# Nanobody variants against a Terrabacteria methyltransferase

Target, a methyltransferase from the Terrabacteria group: MNNKILIRLYIPLIEEEYDIFIPINKRVGTIKQLLEKCISEQNDNGYVLAEDTNLYSKETGKVYDVQLLVKDTDLKNGSRVVLL

Starting nanobody, numbered sequentially like the target: QVQLVETGGGLVQAGGSLRLSCAASGNTFNLDIMGWYRQAPGKQRELVAAIFSEGKTIYADSVQGRFTISRDNAKNAVYLQMNSLTPEDTAVYFCNAYRRSSAKSPRSDTYWGQGTQVTVSS

Backbone model:
Amino acid sequence: MNNKILIRLYIPLIEEEYDIFIPINKRVGTIKQLLEKCISEQNDNGYVLAEDTNLYSKETGKVYDVQLLVKDTDLKNGSRVVLL
Amino acid sequence: QVQLVETGGGLVQAGGSLRLSCAASGNTFNLDIMGWYRQAPGKQRELVAAIFSEGKTIYADSVQGRFTISRDNAKNAVYLQMNSLTPEDTAVYFCNAYRRSSAKSPRSDTYWGQGTQVTVSS
Repeated sequence: MNNKILIRLYIPLIEEEYDIFIPINKRVGTIKQLLEKCISEQNDNGYVLAEDTNLYSKETGKVYDVQLLVKDTDLKNGSRVVLL
Repeated sequence: QVQLVETGGGLVQAGGSLRLSCAASGNTFNLDIMGWYRQAPGKQRELVAAIFSEGKTIYADSVQGRFTISRDNAKNAVYLQMNSLTPEDTAVYFCNAYRRSSAKSPRSDTYWGQGTQVTVSS
């Protein structure tokens, strides 16, 4: 029942904002890779994937550690996140 | 290759202001996003602010209202005006830039400066 949270993701490079559900039992790094893959595919692989991007908290500016599970971070419903 | 050089750091009393500058040199074509990040000793790097080539800005909430990012596309420079500084703003501040590759390349290029120290005393 509570296995996902709703976050607001902003991606400055393509100037897009998404409200997305992410699973709490997956690593941040896994979520980032899936998001980047989906974005690339939506642009017919014409969008440039940035290998050194990070997920940042909009509230604090702190980077989310790719090795942590989402549930072990301060991400929660309504979190604002930047992929940059 | 792009080189980014930050200037303007220093020591300032709490409540004071500083203006950071970052100049990009080399192959500076199509630097779509430039930004400022900071890192205090023993802490992770934090996003401070970013600015698009067309002028749109992003700020971390902790600095919004106190810091202003701006950019001069003709000079390939980005600036950070920092007002109402507190000791918690003490960090090394890094300039960053993204160049978007052509639509045929799957990679963007990102570049970092060497950093400039900002120290805010109470």

All structures and binding outcomes here were computed, and none was measured.

## 1. Y98I/S108G

Y98I/S108G, both in the nanobody's CDR3, was predicted to improve binding and became the parent. Isoleucine kept the tyrosine's contact with target L84 but gave up its hydrogen bond to that residue's backbone, suggesting that nonpolar contact was enough here. S108 had grazed target V48, L49 and A50, while glycine grazed only V48. Neither change could be credited separately.

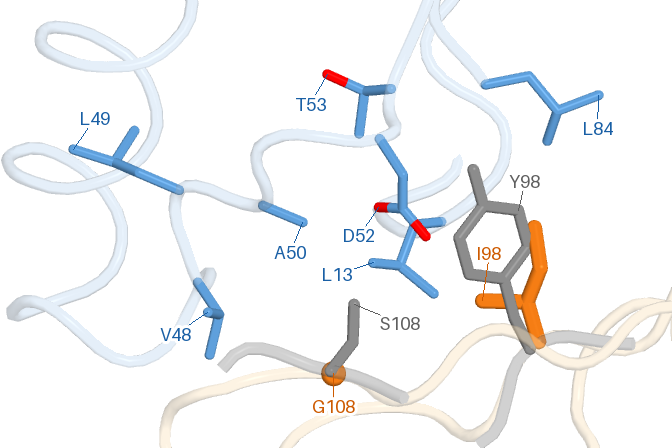
Y98I/S108G near target V48, L49, A50 and L84, with old side chains gray, new ones orange and target residues blue. These views use one predicted model apiece and draw its polar contacts as dashes; a bond that most other predictions lack is treated as absent in the text.

## 2. I33F/T110S

I33F/T110S gave a large predicted loss, and the parent stayed. In CDR1, I33 had rested against a nonpolar patch of target P12, L13 and L84, while T110 in CDR3 had hydrogen-bonded to target D52. The variant could not be placed reliably. Phenylalanine may have been too bulky for the patch, though its effect was not isolated.

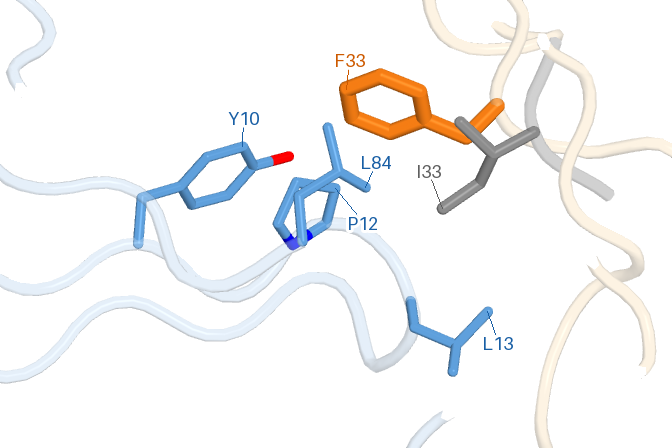
I33F with target Y10, P12, L13 and L84.

## 3. I58V/Y59F/R100K/T110L

I58V/Y59F/R100K/T110L ranked far lower and was dropped. In the parent's CDR2, I58 lay against target Y10, P12 and K58, and Y59 made a backbone hydrogen bond to K58. In CDR3, R100 contacted target L13. Leucine could not supply T110's side-chain hydrogen bond to target D52, but without a dependable model the cause remained open.

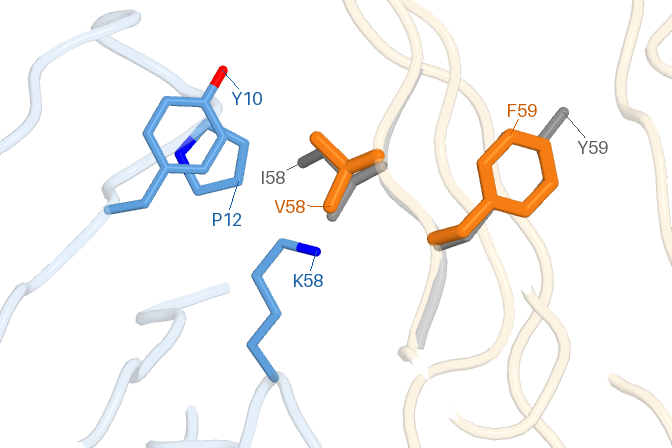
I58V/Y59F with target Y10, P12 and K58.

## 4. I33L/I58L/R100S/S105G

I33L/I58L/R100S/S105G was expected to hurt badly and was not kept. The nanobody shifted: L33 lost target L13, L58 traded Y10, P12 and K58 for target Y56, and S100 left L13 to graze E15. Position 105 had no steady contact either way. Binder I98 and T110 also lost their contacts with target L84 and D52, so the disruption spread beyond the changed sites.

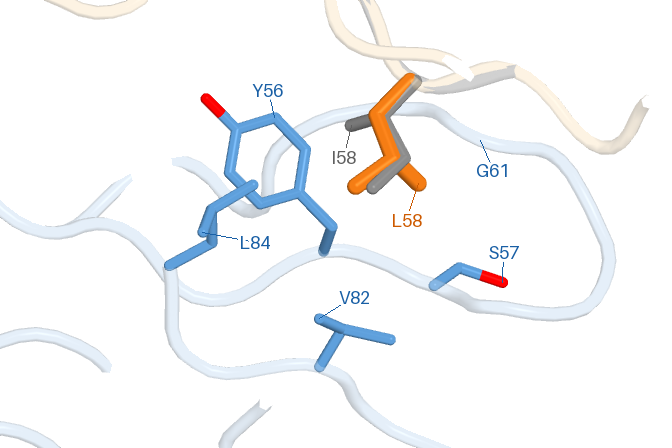
I58L near target Y56, V82 and L84, with the old binder laid onto the new pose.

## 5. F52V/I58G

F52V/I58G, both in CDR2, was predicted to be severely damaging, leaving the parent in place. F52 had covered target P12 and E15, beside I58's contacts with Y10, P12 and K58. No trustworthy complex emerged. Shrinking both side chains together plausibly removed too much surface around P12.

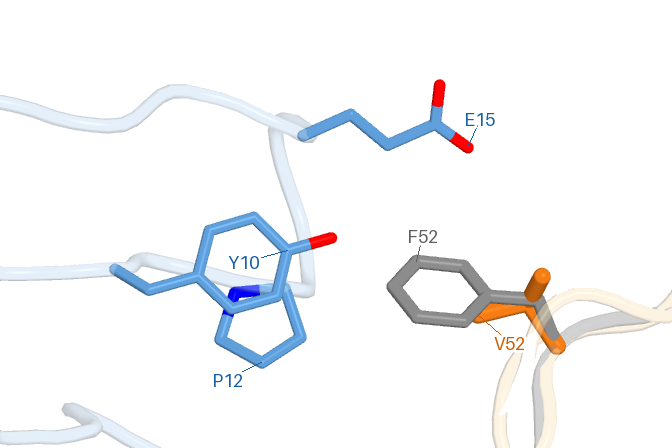
F52V near target Y10, P12 and E15, with the variant laid onto the earlier design's pose.

## 6. F52S/P106E

F52S/P106E ranked higher and became the parent. Serine only brushed target E15, giving up the ring's contact with P12, and E106 in CDR3 only brushed target Y47. Binder L47 and I58 gained target V82, while I33 lost L84, I58 lost P12, and K56 lost its hydrogen bond to target Y10. These exchanges did not clearly explain the gain, but the aromatic ring at 52 was evidently dispensable.

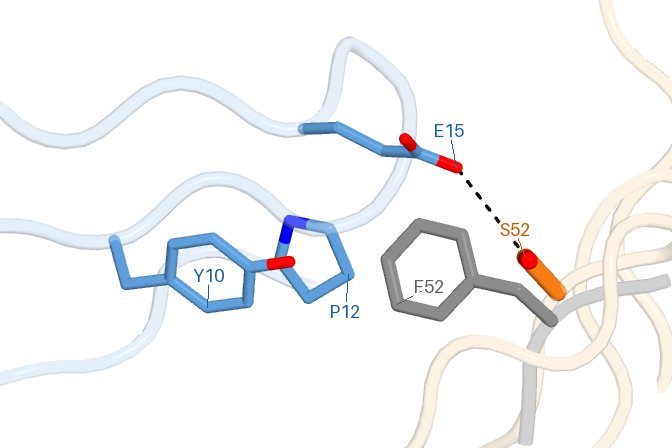
F52S with target Y10, P12 and E15.

## 7. R100L/G108D

R100L/G108D was predicted to impair binding sharply and was discarded. In the parent, R100 contacted target L13, and G108 formed backbone hydrogen bonds with target L49 and E51. The variant had no reliable placement. Aspartate may have disturbed that close backbone pairing or been repelled by E51, though replacing the arginine could also have been responsible.

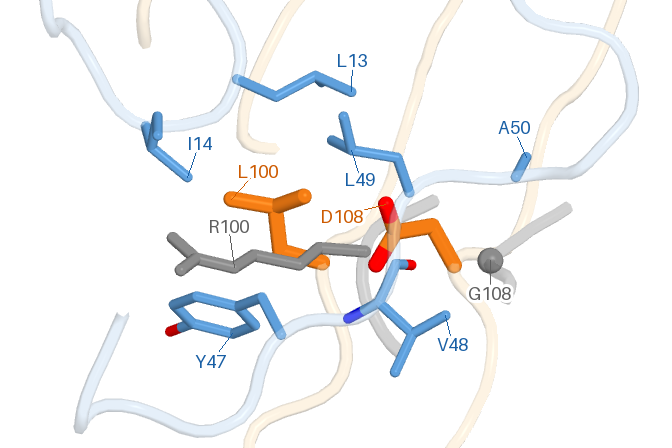
R100L/G108D with target L13, Y47, V48, L49 and A50.

## 8. K104S/G108S

K104S/G108S was predicted to be tolerated, with no clear gain, so the parent stayed. In CDR3, K104 had formed a salt bridge with target D44 and contacted N45 and G46, whereas serine only grazed V48. S108 lay against target A50 in place of glycine's backbone bonds. A small side chain apparently fitted at 108, and the salt bridge seemed expendable.

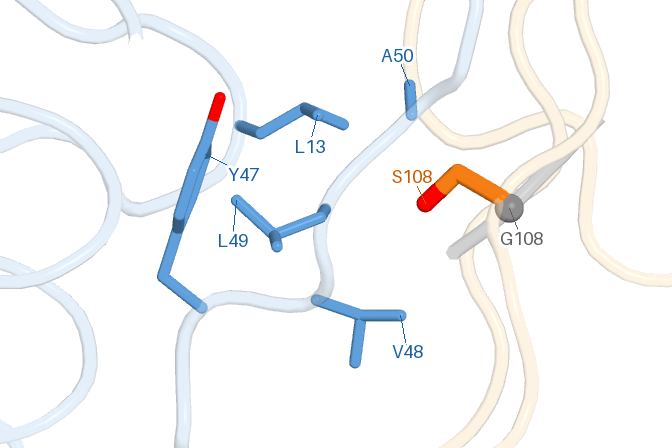
G108S with target V48, L49 and A50.

## 9. R100F/G108F

R100F/G108F ranked far below the parent and was set aside. The changes replaced R100 beside target L13 and the glycine that paired with target L49 and E51. Two rings may have crowded CDR3 against the target, but the modelled placement was too uncertain to show this.

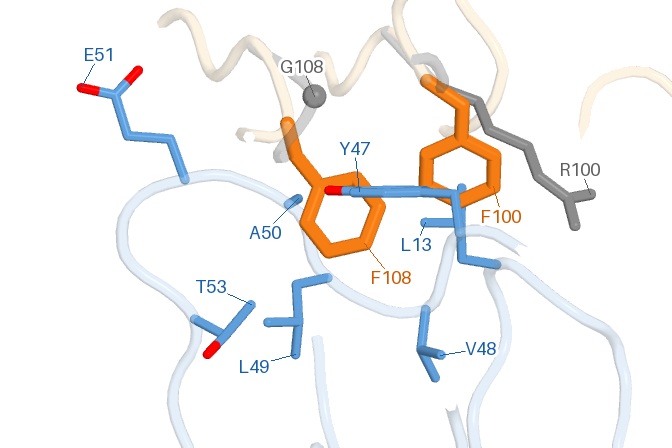
R100F/G108F near target L13, L49, A50 and E51, with the variant laid onto the earlier design's pose.

## 10. L31I/E54D/I98Y/E106P

L31I/E54D/I98Y/E106P brought a large predicted loss and was not carried forward. Position 31 in CDR1 still had no steady contact, D54 in CDR2 kept a negative charge near target E15, and P106 grazed V48 instead of Y47. Y98 exchanged isoleucine's contacts with target A50 and L84 for L13, which binder R100 lost. The ring may have displaced R100 in this setting, although the starting design had accommodated both.

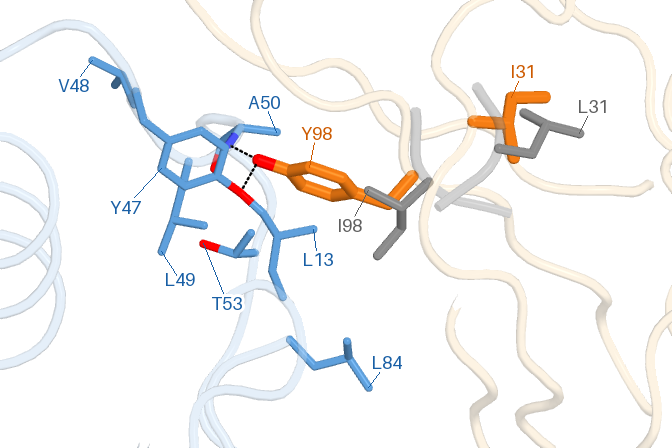
L31I/I98Y with target L13, A50 and L84.

## 11. D32E/S52Q/K104G/E106P

D32E/S52Q/K104G/E106P was predicted to be advantageous and became the parent. Where serine had only brushed target E15, glutamine hydrogen-bonded to it and to the P12 backbone, as suits a longer polar side chain. E32 in CDR1 made fuller contact with target L13. G104 gave up the salt bridge to target D44, and P106 grazed V48. Binder I33 regained target L84, and T110 its hydrogen bond to D52. Q52 was a plausible but unisolated contributor.

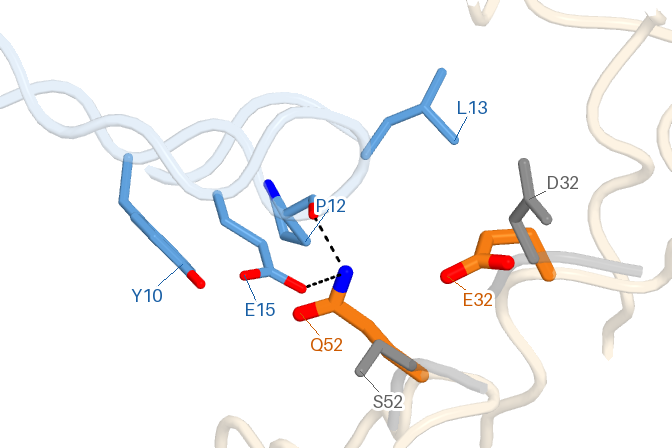
D32E/S52Q with target Y10, P12, L13 and E15.

## 12. T110R

T110R alone was predicted to improve binding, and it was carried forward. Threonine had hydrogen-bonded to target D52. Arginine instead lay along target E51, bonded to it through its own backbone, and hydrogen-bonded to the backbones of E51 and L84. Its reach and multiple donors probably tied these parts of the target to CDR3. Binder R107 also gained contact with E51, and I98 moved from L84 to A50.

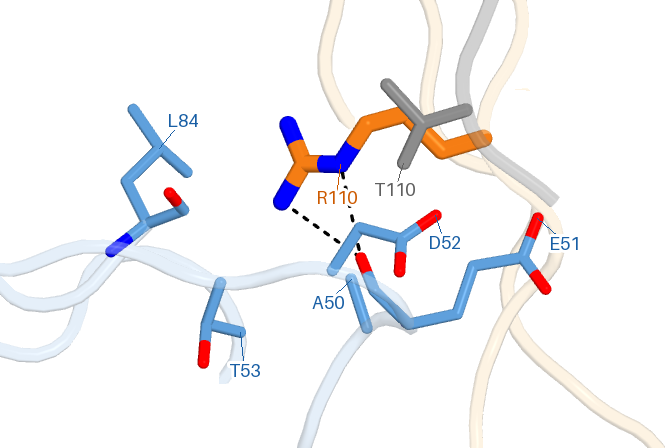
T110R with target E51, D52 and L84.

## 13. P106T/R110F

P106T/R110F ranked lower, so the parent stayed. T106, like proline, made only glancing contact. F110 lay against target D52, T53 and L84 but made none of arginine's hydrogen bonds, and binder G108 lost its backbone bond to target L49. Nonpolar contact seemed a poor substitute for that network.

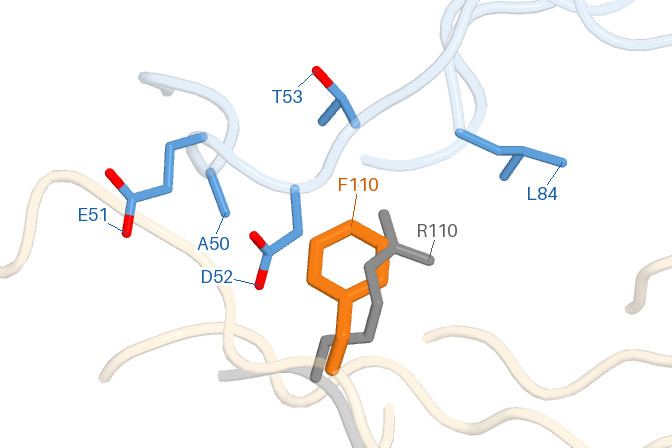
R110F with target E51, D52, T53 and L84.

## 14. I33V/R110S

I33V/R110S was expected to hurt and was dropped. The shorter valine kept target P12 and L13 but no longer reached L84. Serine only skimmed target A50 and D52, losing arginine's bonds, and binder G108 lost its backbone bond to E51. Both changes removed contact with L84, and a new hydrogen bond from binder Q52 to target Y10 apparently did not compensate.

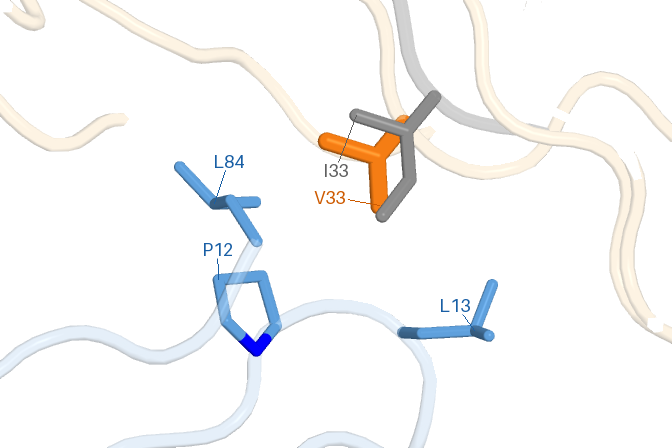
I33V with target P12, L13 and L84.

## 15. I98A/R107I

I98A/R107I was predicted to be strongly damaging and was not kept. A98 lost target A50 and had no steady contact. I107 retained A50 but lost arginine's salt bridge with target E36 and its contact with E51. Binder G108's backbone bonds to L49 and E51 also disappeared, suggesting that one or both side chains had held CDR3 in position.

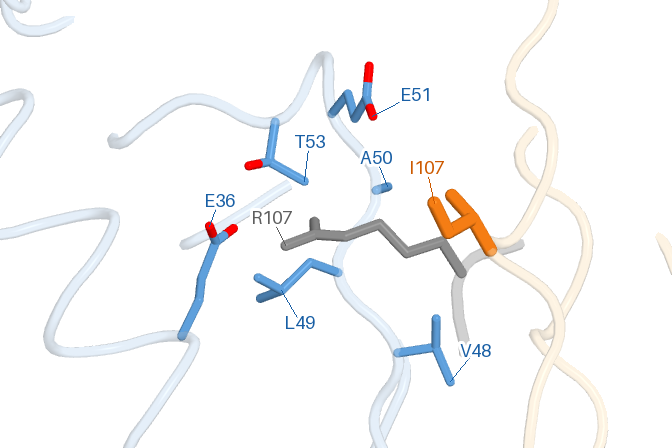
R107I with target E36, A50 and E51.

## 16. I58T/G104L

I58T/G104L ranked about level with the parent, which was retained. I58 had rested against target Y10, K58 and V82, whereas threonine touched these and P12 only lightly. Position 104 had no steady contact either way. Binder G108 and R110 lost backbone bonds to target L49 and E51, respectively, and the contacts did not explain why this cost so little.

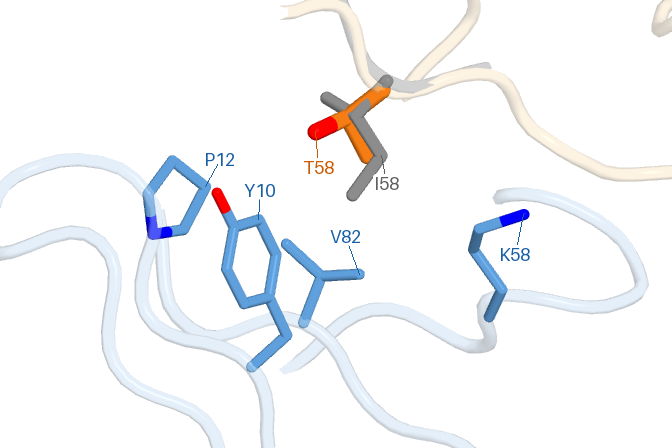
I58T with target Y10, P12, K58 and V82.

## 17. I33V/K56F/R100I/G104V

I33V/K56F/R100I/G104V ranked much lower and was discarded. V33 kept only target L13. F56 in CDR2 traded a hydrogen bond to target Y10 for contact with P12 and E15. I100 met L13 and V48 but lost arginine's bond to the L13 backbone, while V104 had no steady contact. Binder Q52 also lost its bond to the P12 backbone. The added nonpolar contacts seemingly could not offset these losses.

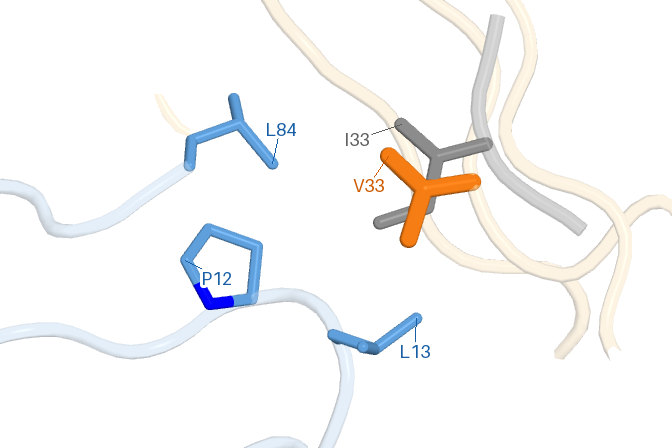
I33V with target P12, L13 and L84.

## The final design

The best design was variant 12, which carried D32E/F52Q/Y98I/K104G/S108G/T110R relative to the start. It ranked far higher than the start and had a confidently predicted interface.

Final sequence: QVQLVETGGGLVQAGGSLRLSCAASGNTFNLEIMGWYRQAPGKQRELVAAIQSEGKTIYADSVQGRFTISRDNAKNAVYLQMNSLTPEDTAVYFCNAIRRSSAGSPRGDRYWGQGTQVTVSS

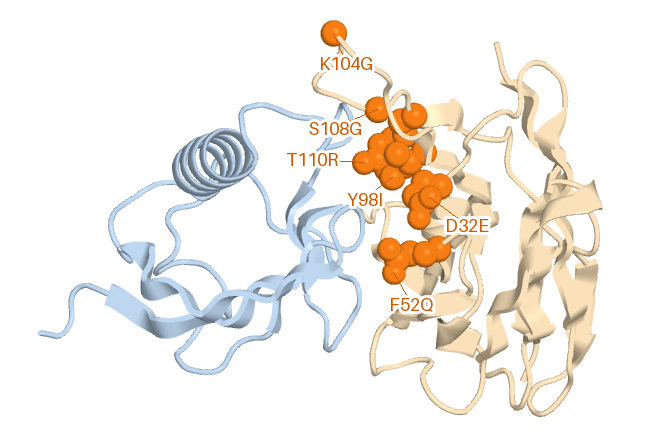
The whole final complex, with the target pale blue, the binder pale orange and side chains that differ from the start as orange spheres.

## What this target wants

The predictions favored a CDR3 hydrogen-bonded along target L49 to E51. Arginine at binder 110, reaching the E51 and L84 backbones, was the only isolated gain. Around it, they favored glycine or serine at 108, R107 paired with target E36, and isoleucine at 98 beside A50.

At target P12, L13 and L84, they favored binder I33, with R100 bonded to the L13 backbone and a polar Q52 reaching P12 and E15. Every variant replacing I33 or R100 ranked lower, though always with other changes present. Binder 58 accepted isoleucine or threonine, and 104 and 106 appeared permissive.

Binder framework residues Y37 and L47 against target Y56, and D61 paired with target K58 and R80, also carried the modelled interface but were never varied. The predictions argued against a bulky or acidic residue at 108, shrinking both 52 and 58, and trading the CDR3 arginines for nonpolar side chains.